An arginine stands out among the leucines of a helix near the end of the target, the cyclic-di-GMP-binding biofilm dispersal mediator protein from Alphaproteobacteria. A three-helix minibinder of 90 residues is modelled against this helix and the neighbouring surface. All structures and binding effects here are model predictions, and experiments might show something different.

Target sequence: MTWFVTGASSGLGLEMVRLLVARGAVVRATGRRAPDQLPADFPDCPYLPCDLSDPRAVAELADWATGQGRVQAAVLNAGAGYFRPLARETPEDIARVLAINLEANITLAHRLRPALAGGRLGLVGSVAQKGAAGMPVYAASKAALDGFGRALAEEWRGAVTVRVLHPGPVATGMATRAGRTPDFADRLFLPPRRTAAALLHALEARRGADRQTVSFLRVGLHRLGGRTV

Starting binder: SNKYLDMIKEILKELEKQDKAMDKDGSVSKQAKKNFKNLVKSLRKFVKLVKEFLELRKDPKKNKKKIKKVQKKLAKTLDDLDLAKLRVQQ

Folding the sequences together gives this model.
């Protein structure tokens, strides 16, 4: 099963590529980092660095991702921006967040469609799509991605399985890049590997909603038989 | 005893302890204190609802309507918790 994963040089994307390669999947991975900036233990798979805010780079990436034929599953996981109130946004940062989080994903879905026939497309959103205070641009980008993905799931029904997957907060680089590590974070947040596993499962399940939310307390409650996702 | 309920109760105790420590800490901003209090409040509500859910599940036929009601409240509280966790994580 051939996979294409964006945002693969760190965080959830890296953990998803690790899980996929470990189980013998064929993966083509992309991320922002140059190859010599990848972790020493980066999985043995083809990797192409790409700036998803650059439309020419996105077009070249799509050609690369499909150049060897069919893509049976794609996970569009790359994202930028986070906690920034509107007063601290710049026009350049606003454009970049929208380009990476929304436009690149739409372009990739459009260009990958012929290669995805009979396959699966996962769009990684965020629980911030419900309107997270303190991050209005990021929240808007993820809400727009949710709307796009749900409309696309209906349009492609029977041809490509499309699912929008909203992870809750994880103990990942977003919090670490901000320089904050709350003492309780490990107890209240899914580890990145477990979140990555849950996202892959949600995409691969034969049955599932077009939009799903994955977070620590939801996973535990679902095992109790509480159907609240 | 239910392991999931015991775990979320223990987490709540730890958060309530942290909340008290943050109230005393002059280096913590007013907004960070408020965000953390909202997280604690949301988790406390979630613990109550999980306890109620488990009690009602002891007789699912008798409590069918009440279970549906608690499930709706659980869904909303989970949304509030996810957003509260994002705000604290900033």
């Amino acid at each position: 099963m051939t996979w294409f994963v964006t945002g693969a040089s760190s965080g959830l994307g890296l953990e998803m590529v690790r899980l996929l390669v470990a189980r013998g999947a064929v993966v083509r991975a992309t991320g922002r980092r140059a190859p010599d900036q990848l972790p020493a233990d980066f999985p043995d798979c083809p990797y192409l660095p790409c700036d998803l805010s650059d439309p020419r780079a996105v077009a070249e990436l799509a050609d690369w991702a499909t150049g060897q034929g069919r893509v049976q599953a794609a996970v569009l996981n790359a994202g930028a921006g986070y906690f920034r109130p509107l007063a601290r946004e710049t026009p350049e940062d606003i454009a970049r967040v929208l380009a990476i989080n929304l436009e690149a994903n739409i372009t990739l879905a459009h260009r990958l469609r012929p290669a995805l026939a009979g396959g699966r497309l996962g769009l990684v959103g965020s629980v911030a799509q419900k309107g997270a205070a303190g991050m209005p641009v990021y929240a808007a980008s993820k809400a727009a991605l949710d709307g796009f993905g749900r409309a696309l799931a209906e349009e492609w029904r029977g041809a490509v399985t499309v699912r929008v997957l909203h992870p809750g907060p994880v103990a990942t680089g977003m919090a670490t890049r901000a320089g904050r590590t709350p003492d309780f974070a490990d107890r209240l947040f899914l580890p990145p590997r477990r979140t990555a596993a849950a996202l892959l499962h949600a995409l691969e399940a034969r049955r599932g909603a077009d939009r799903q939310t994955v977070s620590f307390l939801r996973v535990g409650l679902h095992r109790l038989g509480g159907r609240t996702v | 005893s239910n392991k999931y309920l015991d775990m979320i109760k223990e987490i709540l105790k730890e958060l309530e302890k942290q909340d008290k420590a943050m109230d005393k800490d002059g280096s913590v901003s007013k907004q960070a204190k408020k965000n953390f209090k909202n997280l604690v409040k949301s988790l406390r509500k979630f613990v109550k609802l999980v306890k109620e859910f488990l009690e009602l599940r002891k007789d699912p036929k008798k409590n069918k309507k009440k279970i549906k009601k608690v499930q709706k409240k659980l869904a909303k509280t989970l949304d509030d918790l996810d957003l509260a966790k994002l705000r604290v994580q900033q």

Each variant is made from, and compared with, the reference: the best design so far, initially the starting binder. Residues belong to the binder unless marked as the target's.

## Variant 1

Problem: What follows from mutating Arg87 to Met and Val88 to Leu, late in helix 3?

Solution: The pair is predicted to be harmless but no improvement, so the reference stays. Methionine rests against target Ala133 as arginine does, suggesting that this contact needs no charge. Leu88 only grazes target Ala185, while valine has no steady partner.

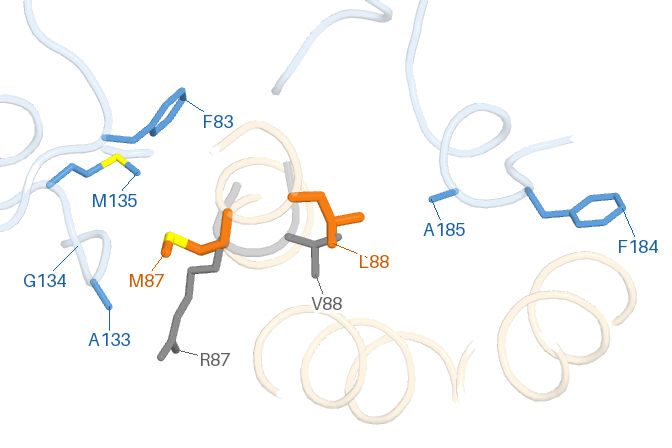
Arg87 to Met and Val88 to Leu near target Ala133 and Ala185, with old side chains gray, new ones orange and target residues blue. Only one of the repeated predictions is pictured each time, with dashes for its possible hydrogen bonds; some don't hold up in repeat predictions, and the text doesn't count them.

## Variant 2

Problem: How does the binder fare with Phe36 to Met in helix 2 and Leu74 to Met in helix 3?

Solution: It scores about level with the reference, which is kept. Position 36 shifts from target Phe184 to target Pro182, and position 74 still meets target Leu221. Flexible, nonpolar methionine seems an adequate substitute at both.

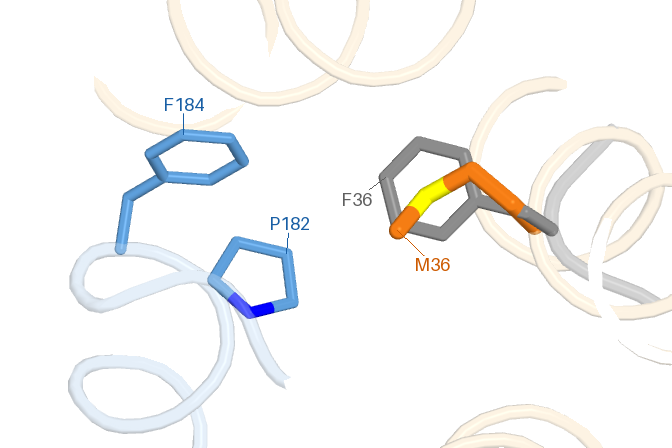
Phe36 to Met beside target Pro182 and Phe184.

## Variant 3

Problem: What is the effect of Tyr4 to Phe and Ile11 to Gln, both in helix 1?

Solution: Together they are predicted to be harmful and are dropped. Lacking a hydroxyl, Phe4 loses the hydrogen bond to the backbone of target Leu217. Gln11 still lies against target Arg187 and Leu188 but is more polar than isoleucine. Elsewhere, Glu10 loses its salt bridge to target Arg187, and Asp82 its hydrogen bond to target Ser215.

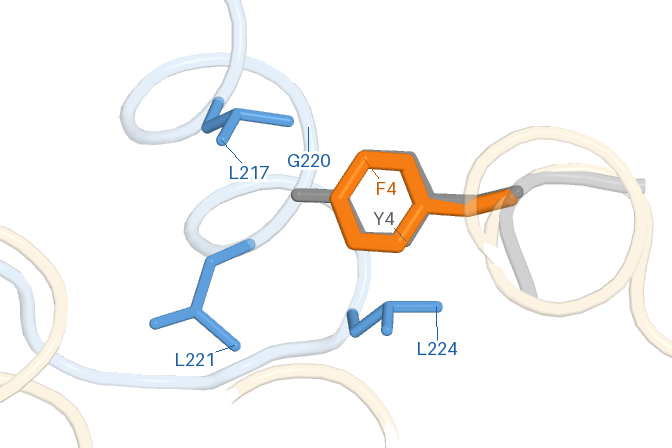
Tyr4 to Phe among target Leu217, Gly220, Leu221 and Leu224.

## Variant 4

Problem: Where do Phe46 to Tyr in helix 2 and Val88 to Gln in helix 3 leave the design?

Solution: It scores above the reference and replaces it. Tyr46 keeps phenylalanine's contact with target Leu217 but not target Leu221, while Gln88 newly brushes target Asp183 and Ala185. These small shifts do not clearly explain the gain.

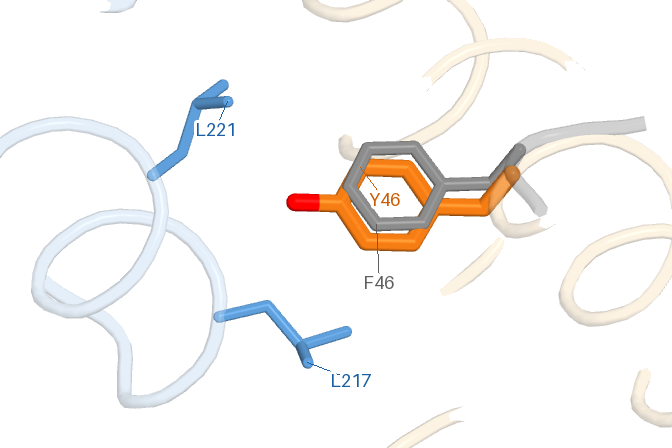
Phe46 to Tyr beside target Leu217 and Leu221.

## Variant 5

Problem: What happens with Ile8 to Val in helix 1 and Asp82 to Thr in helix 3?

Solution: The pair is predicted to be severely damaging and is discarded. The binder can no longer be placed reliably. In the reference, Ile8 merely skims target Leu217, whereas Asp82 sits against target Val127 and Pro169 and forms a salt bridge with target Arg218. Losing that charge is the likelier cause, though it is not isolated.

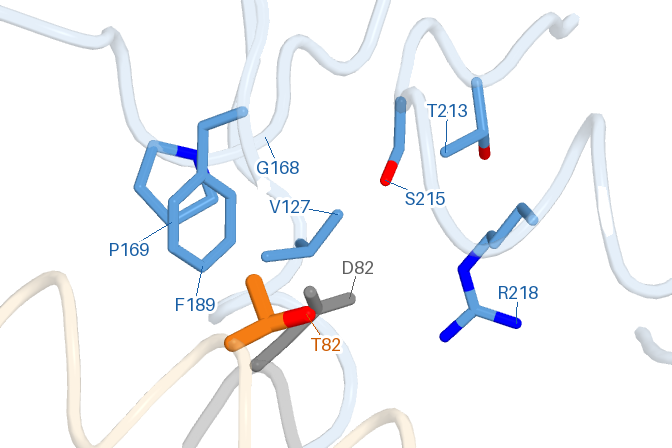
Asp82 to Thr near target Val127, Pro169 and Arg218.

## Variant 6

Problem: How do Asn2 to Thr, in the opening loop, and Tyr4 to Asn affect the design?

Solution: It scores far below the reference, which stays. Tyr4 bonds to the backbone of target Leu217 and covers target Gly220, Leu221 and Leu224; the shorter asparagine hardly reaches target Phe216 and Gly220. Thr2 loses only a faint touch on target Leu224, so the missing tyrosine probably matters more.

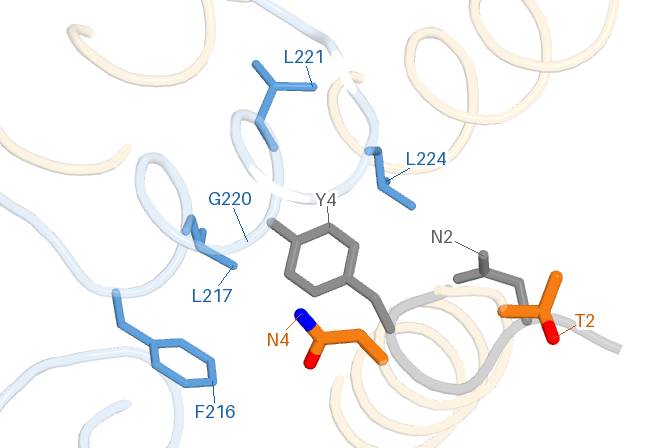
Tyr4 to Asn and Asn2 to Thr near target Leu217, Gly220 and Leu224.

## Variant 7

Problem: What comes of Phe53 to Leu and Arg57 to Leu, late in helix 2?

Solution: This combination is predicted to be very harmful and is not kept. Phe53 lies across target Leu224, Gly225 and Gly226, while Leu53 just grazes target Leu221. Leu57 cannot make arginine's hydrogen bond to the backbone of target Leu224. Glycines leave backbone exposed, which plausibly suits a flat ring and a nearby donor.

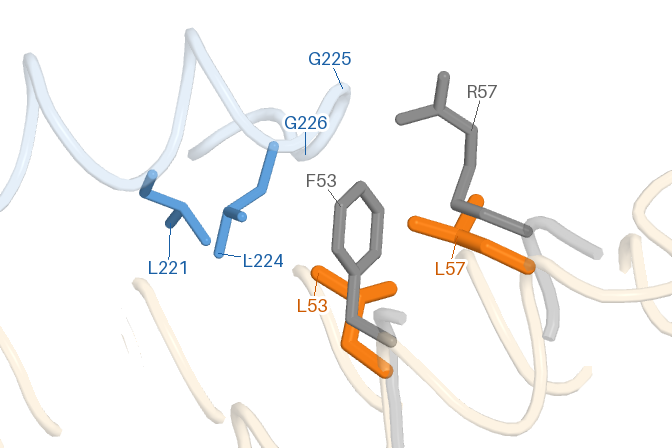
Phe53 to Leu and Arg57 to Leu beside target Leu224, Gly225 and Gly226.

## Variant 8

Problem: What if each helix changes, with Tyr4 to Ser, Arg57 to Phe and Leu78 to Tyr?

Solution: The variant scores far below the reference and is set aside. Its placement is too uncertain to read new contacts. It removes the side chains that bond to the backbone of target Leu217 and Leu224, and Tyr78 may crowd the spot where leucine meets target Leu217 and Arg218.

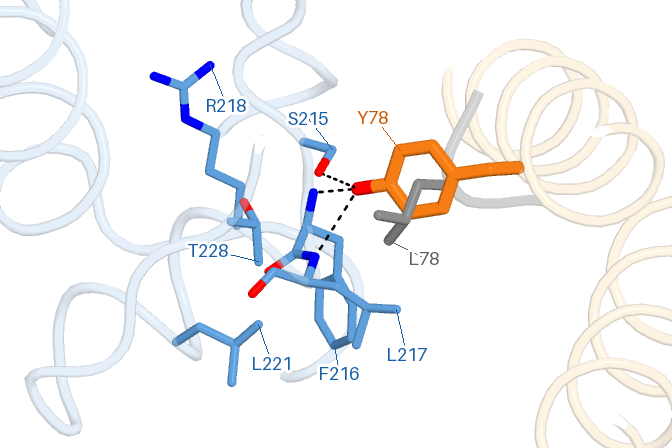
Leu78 to Tyr near target Leu217, Arg218 and Leu221.

## Variant 9

Problem: How does moving a hydroxyl along helix 2, through Tyr46 to Phe and Phe53 to Tyr, turn out?

Solution: The exchange is predicted to be highly damaging, so the reference stands. Phe46 still touches target Leu217 but undoes part of variant 4. Tyr53 hydrogen-bonds to the backbone of target Gly225 and Gly226 in place of phenylalanine's broad packing, possibly a poor trade.

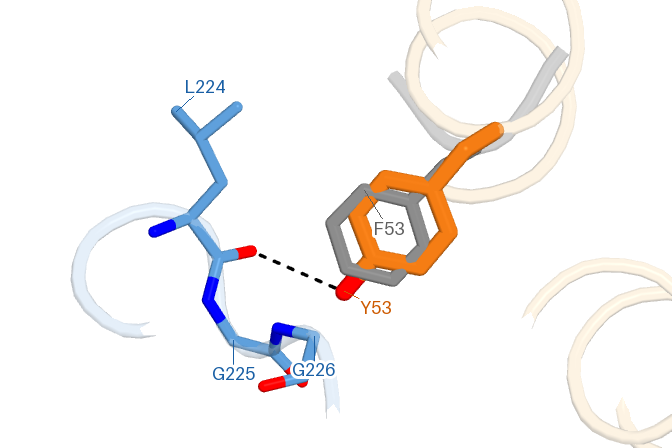
Phe53 to Tyr beside target Leu224, Gly225 and Gly226.

## Variant 10

Problem: What results from Tyr4 to Phe together with Leu78 to Val?

Solution: This variant scores far below the reference and is dropped. Phe4 again lacks the bond to target Leu217. The smaller Val78 still meets target Leu217 and Arg218, yet Asp82 loses its salt bridge to target Arg218 and Leu86 leaves target Val127, hinting that helix 3 sits differently.

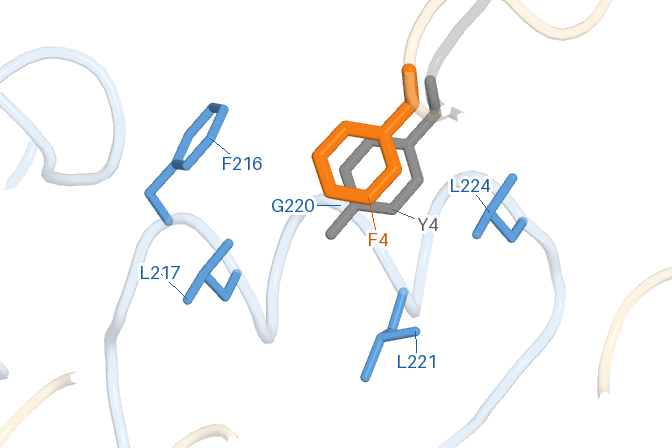
Tyr4 to Phe near target Phe216, Leu217, Gly220 and Leu224.

## Variant 11

Problem: How does the design respond to Glu10 to Asp in helix 1 and Ala75 to Asn in helix 3?

Solution: The mutations are predicted to be helpful, and both enter the reference. Where alanine simply touches target Thr228, asparagine's amide hydrogen-bonds to the backbone of target Arg227 and Val229. Gln71 also gains a bond to the backbone of target Arg227. Asp10 only brushes target Arg187, and Glu10 has no steady partner in the previous reference, so the bonds to the target's tail seem the likelier explanation.

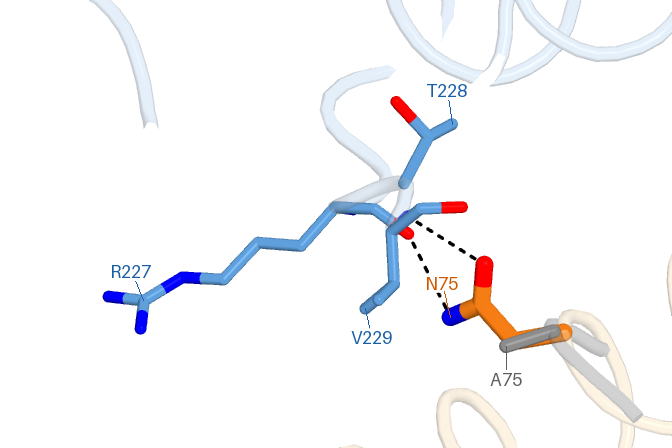
Ala75 to Asn beside target Arg227, Thr228 and Val229.

## Variant 12

Problem: What do Phe53 to Tyr and Asn75 to Ala do together?

Solution: They are predicted to be harmful, and neither is kept. Tyr53 leaves target Leu224, Gly225 and Gly226 for target Leu221. Alanine has no amide to bond with the target's tail, and Gln71 loses its bond there too. Either mutation could contribute.

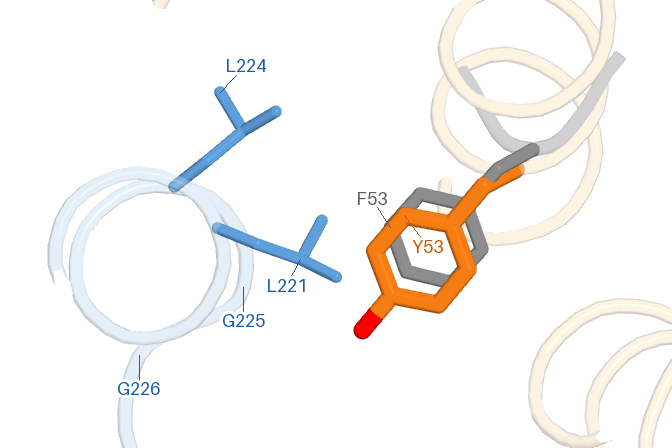
Phe53 to Tyr near target Leu221, Leu224, Gly225 and Gly226.

## Variant 13

Problem: How do Gln18 to Gly in helix 1 and Asn75 to Ser compare with the reference?

Solution: The variant scores below it and is discarded. Serine, though polar, seems too short to replace asparagine's bonds, and Gln71 again loses target Arg227. Position 18 skims target Phe184 either way, although glycine may loosen the helix. Bonds gained elsewhere, including Asp82 to target Ser215, evidently do not compensate.

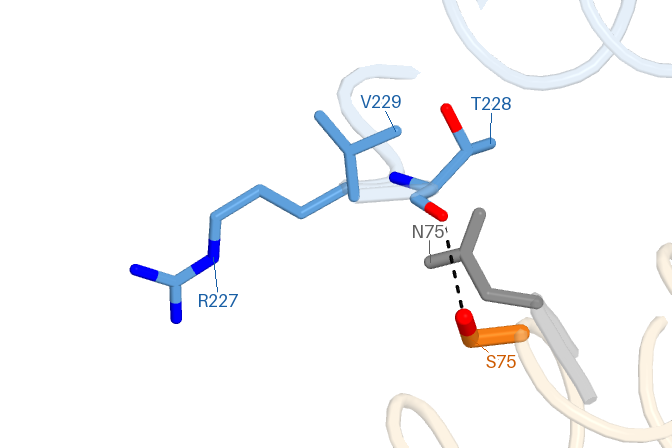
Asn75 to Ser beside target Arg227, Thr228 and Val229.

## Variant 14

Problem: What follows from Leu15 to Tyr and Gln18 to Ile in helix 1, plus Lys85 to Trp in helix 3?

Solution: The set is predicted to be damaging, leaving the reference unchanged. Position 15 moves from target Phe184 and Ala185 to target Leu188, while Ile18 settles against target Phe184. Trp85 meets target Pro169 and Phe189 as lysine does. The contacts offer no clear cause, though the larger rings may fit awkwardly.

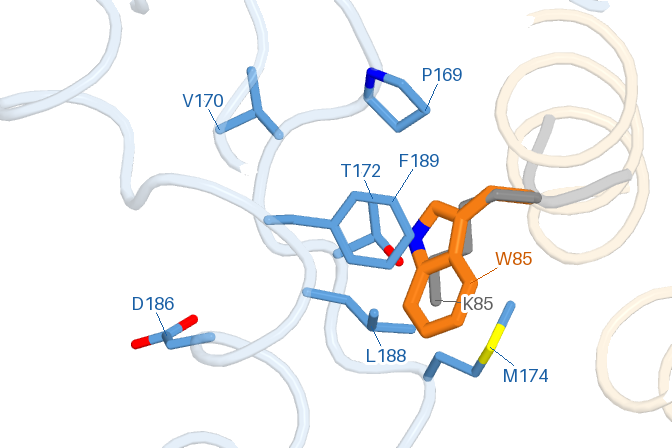
Lys85 to Trp near target Pro169, Leu188 and Phe189.

## Variant 15

Problem: What is the effect of Glu14 to Leu in helix 1 and Gln89 to Met in helix 3?

Solution: The pair is predicted to be advantageous and is carried forward. Position 14 keeps its contact with target Phe184, whose ring plausibly prefers leucine to a charged neighbour. Met89, like glutamine, only lightly touches target Pro169 and Val170. Gln18 gains a hydrogen bond to the backbone of target Phe184, which may also help.

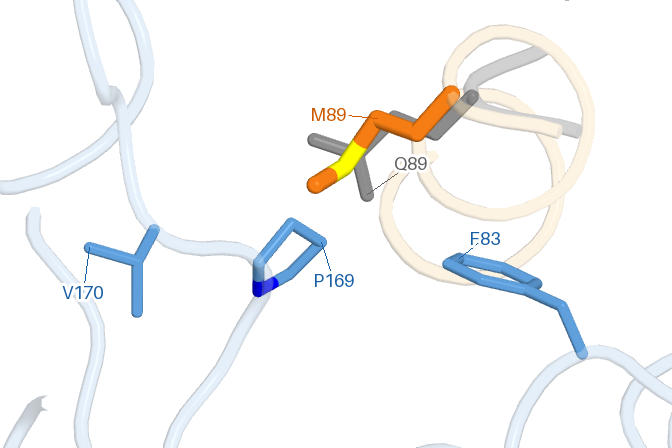
Gln89 to Met near target Phe83, Pro169 and Val170.

## Variant 16

Problem: What happens when helix 3 takes Thr77 to Val, Lys85 to Thr and Arg87 to Tyr?

Solution: The result scores above the reference and takes its place. Arg87 scarcely reaches the target, whereas Tyr87 lies against target Ala132 and Ala133 and bonds to the latter's backbone. Such small residues probably leave room for a ring. Thr85 gives up salt bridges to target Asp183 and Asp186, keeps target Pro169 and trades target Phe189 for target Leu188. Position 77 stays out of contact, and no mutation can be credited alone.

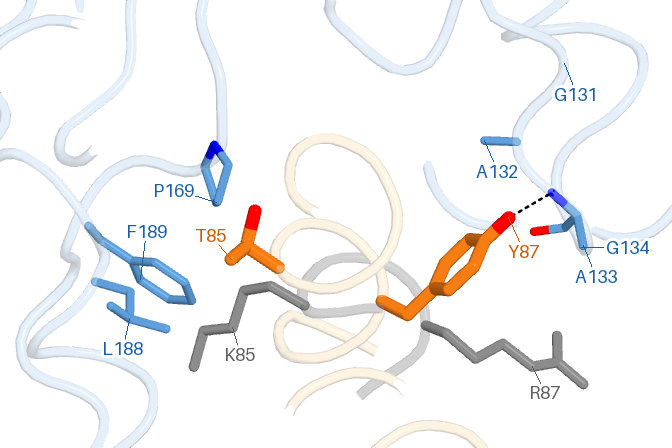
Lys85 to Thr and Arg87 to Tyr near target Ala132, Ala133, Pro169 and Leu188.

## Variant 17

Problem: How does the binder fare with Phe53 to Arg and Leu78 to Phe?

Solution: It scores far below the reference, which is retained. Arg53 only grazes target Leu221 and Gly226, giving up the ring's broad contact. Phe78 adds target Leu217 and Leu221 to leucine's contact with target Arg218, but Asp82 loses a salt bridge to target Lys130 and Leu43 leaves target Leu217. The extra bulk may displace its neighbours.

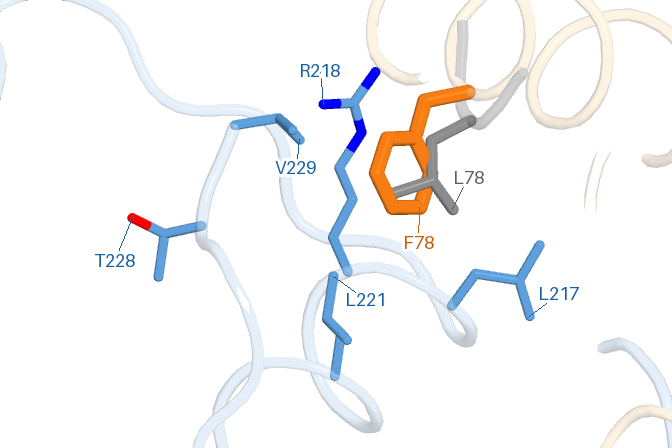
Leu78 to Phe among target Leu217, Arg218 and Leu221.

## Variant 18

Problem: What comes of Leu54 to Tyr in helix 2 and Asp82 to Leu?

Solution: The pair is predicted to be severely harmful and is not adopted. No dependable binding arrangement emerges. In the reference, Leu54 touches target Leu224, and Asp82 pairs with target Lys130 and Arg218. Leucine cannot balance those charges, a likely cause that echoes variant 5, though Tyr54 may contribute.

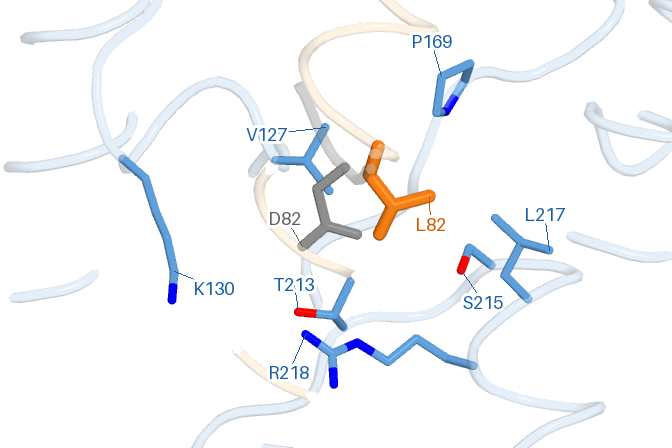
Asp82 to Leu near target Val127, Lys130 and Arg218.

## The resulting design

The best design overall is variant 16, which scores far above the start and has a confidently predicted interface. It carries Glu10 to Asp, Glu14 to Leu, Phe46 to Tyr, Ala75 to Asn, Thr77 to Val, Lys85 to Thr, Arg87 to Tyr, Val88 to Gln and Gln89 to Met.

Final binder: SNKYLDMIKDILKLLEKQDKAMDKDGSVSKQAKKNFKNLVKSLRKYVKLVKEFLELRKDPKKNKKKIKKVQKKLNKVLDDLDLATLYQMQ

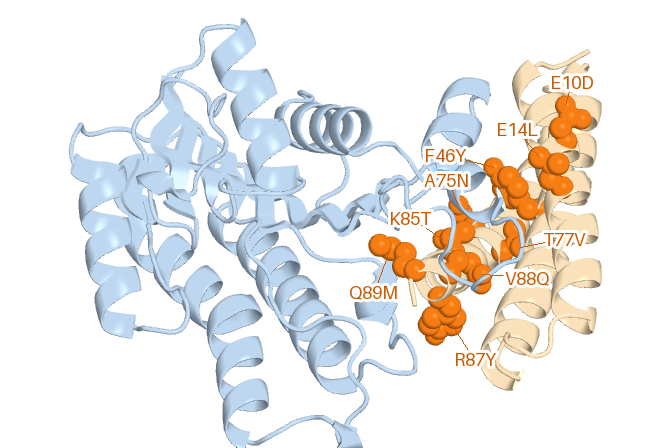
The final complex, with the target pale blue, the binder pale orange and side chains that differ from the start as orange spheres.

## What this target wants

The predictions favor acidic side chains facing target Lys130 and Arg218, supplied by Asp82 and the untested Asp79, with a medium-sized Leu78 alongside. Along the target's last helix and the loop beyond, they favor aromatic rings: Tyr4 and Tyr46 bond to the backbone of target Leu217 in the final model, and Phe53 covers target Leu224 through Gly226.

Around this core, the preferred designs place Leu14 and Leu15 on target Phe184, a compact Thr85 by target Pro169, and Tyr87 on target Ala132 and Ala133. Asparagine is favored at 75, although its bonds to the target's tail do not persist in the final model.

Because mutations come in groups, advice on single positions remains an inference. The predictions argue against removing the charge at 82, replacing Tyr4 or Phe53, resizing Leu78 and shortening Asn75, while methionine appears tolerated at 36 and 74.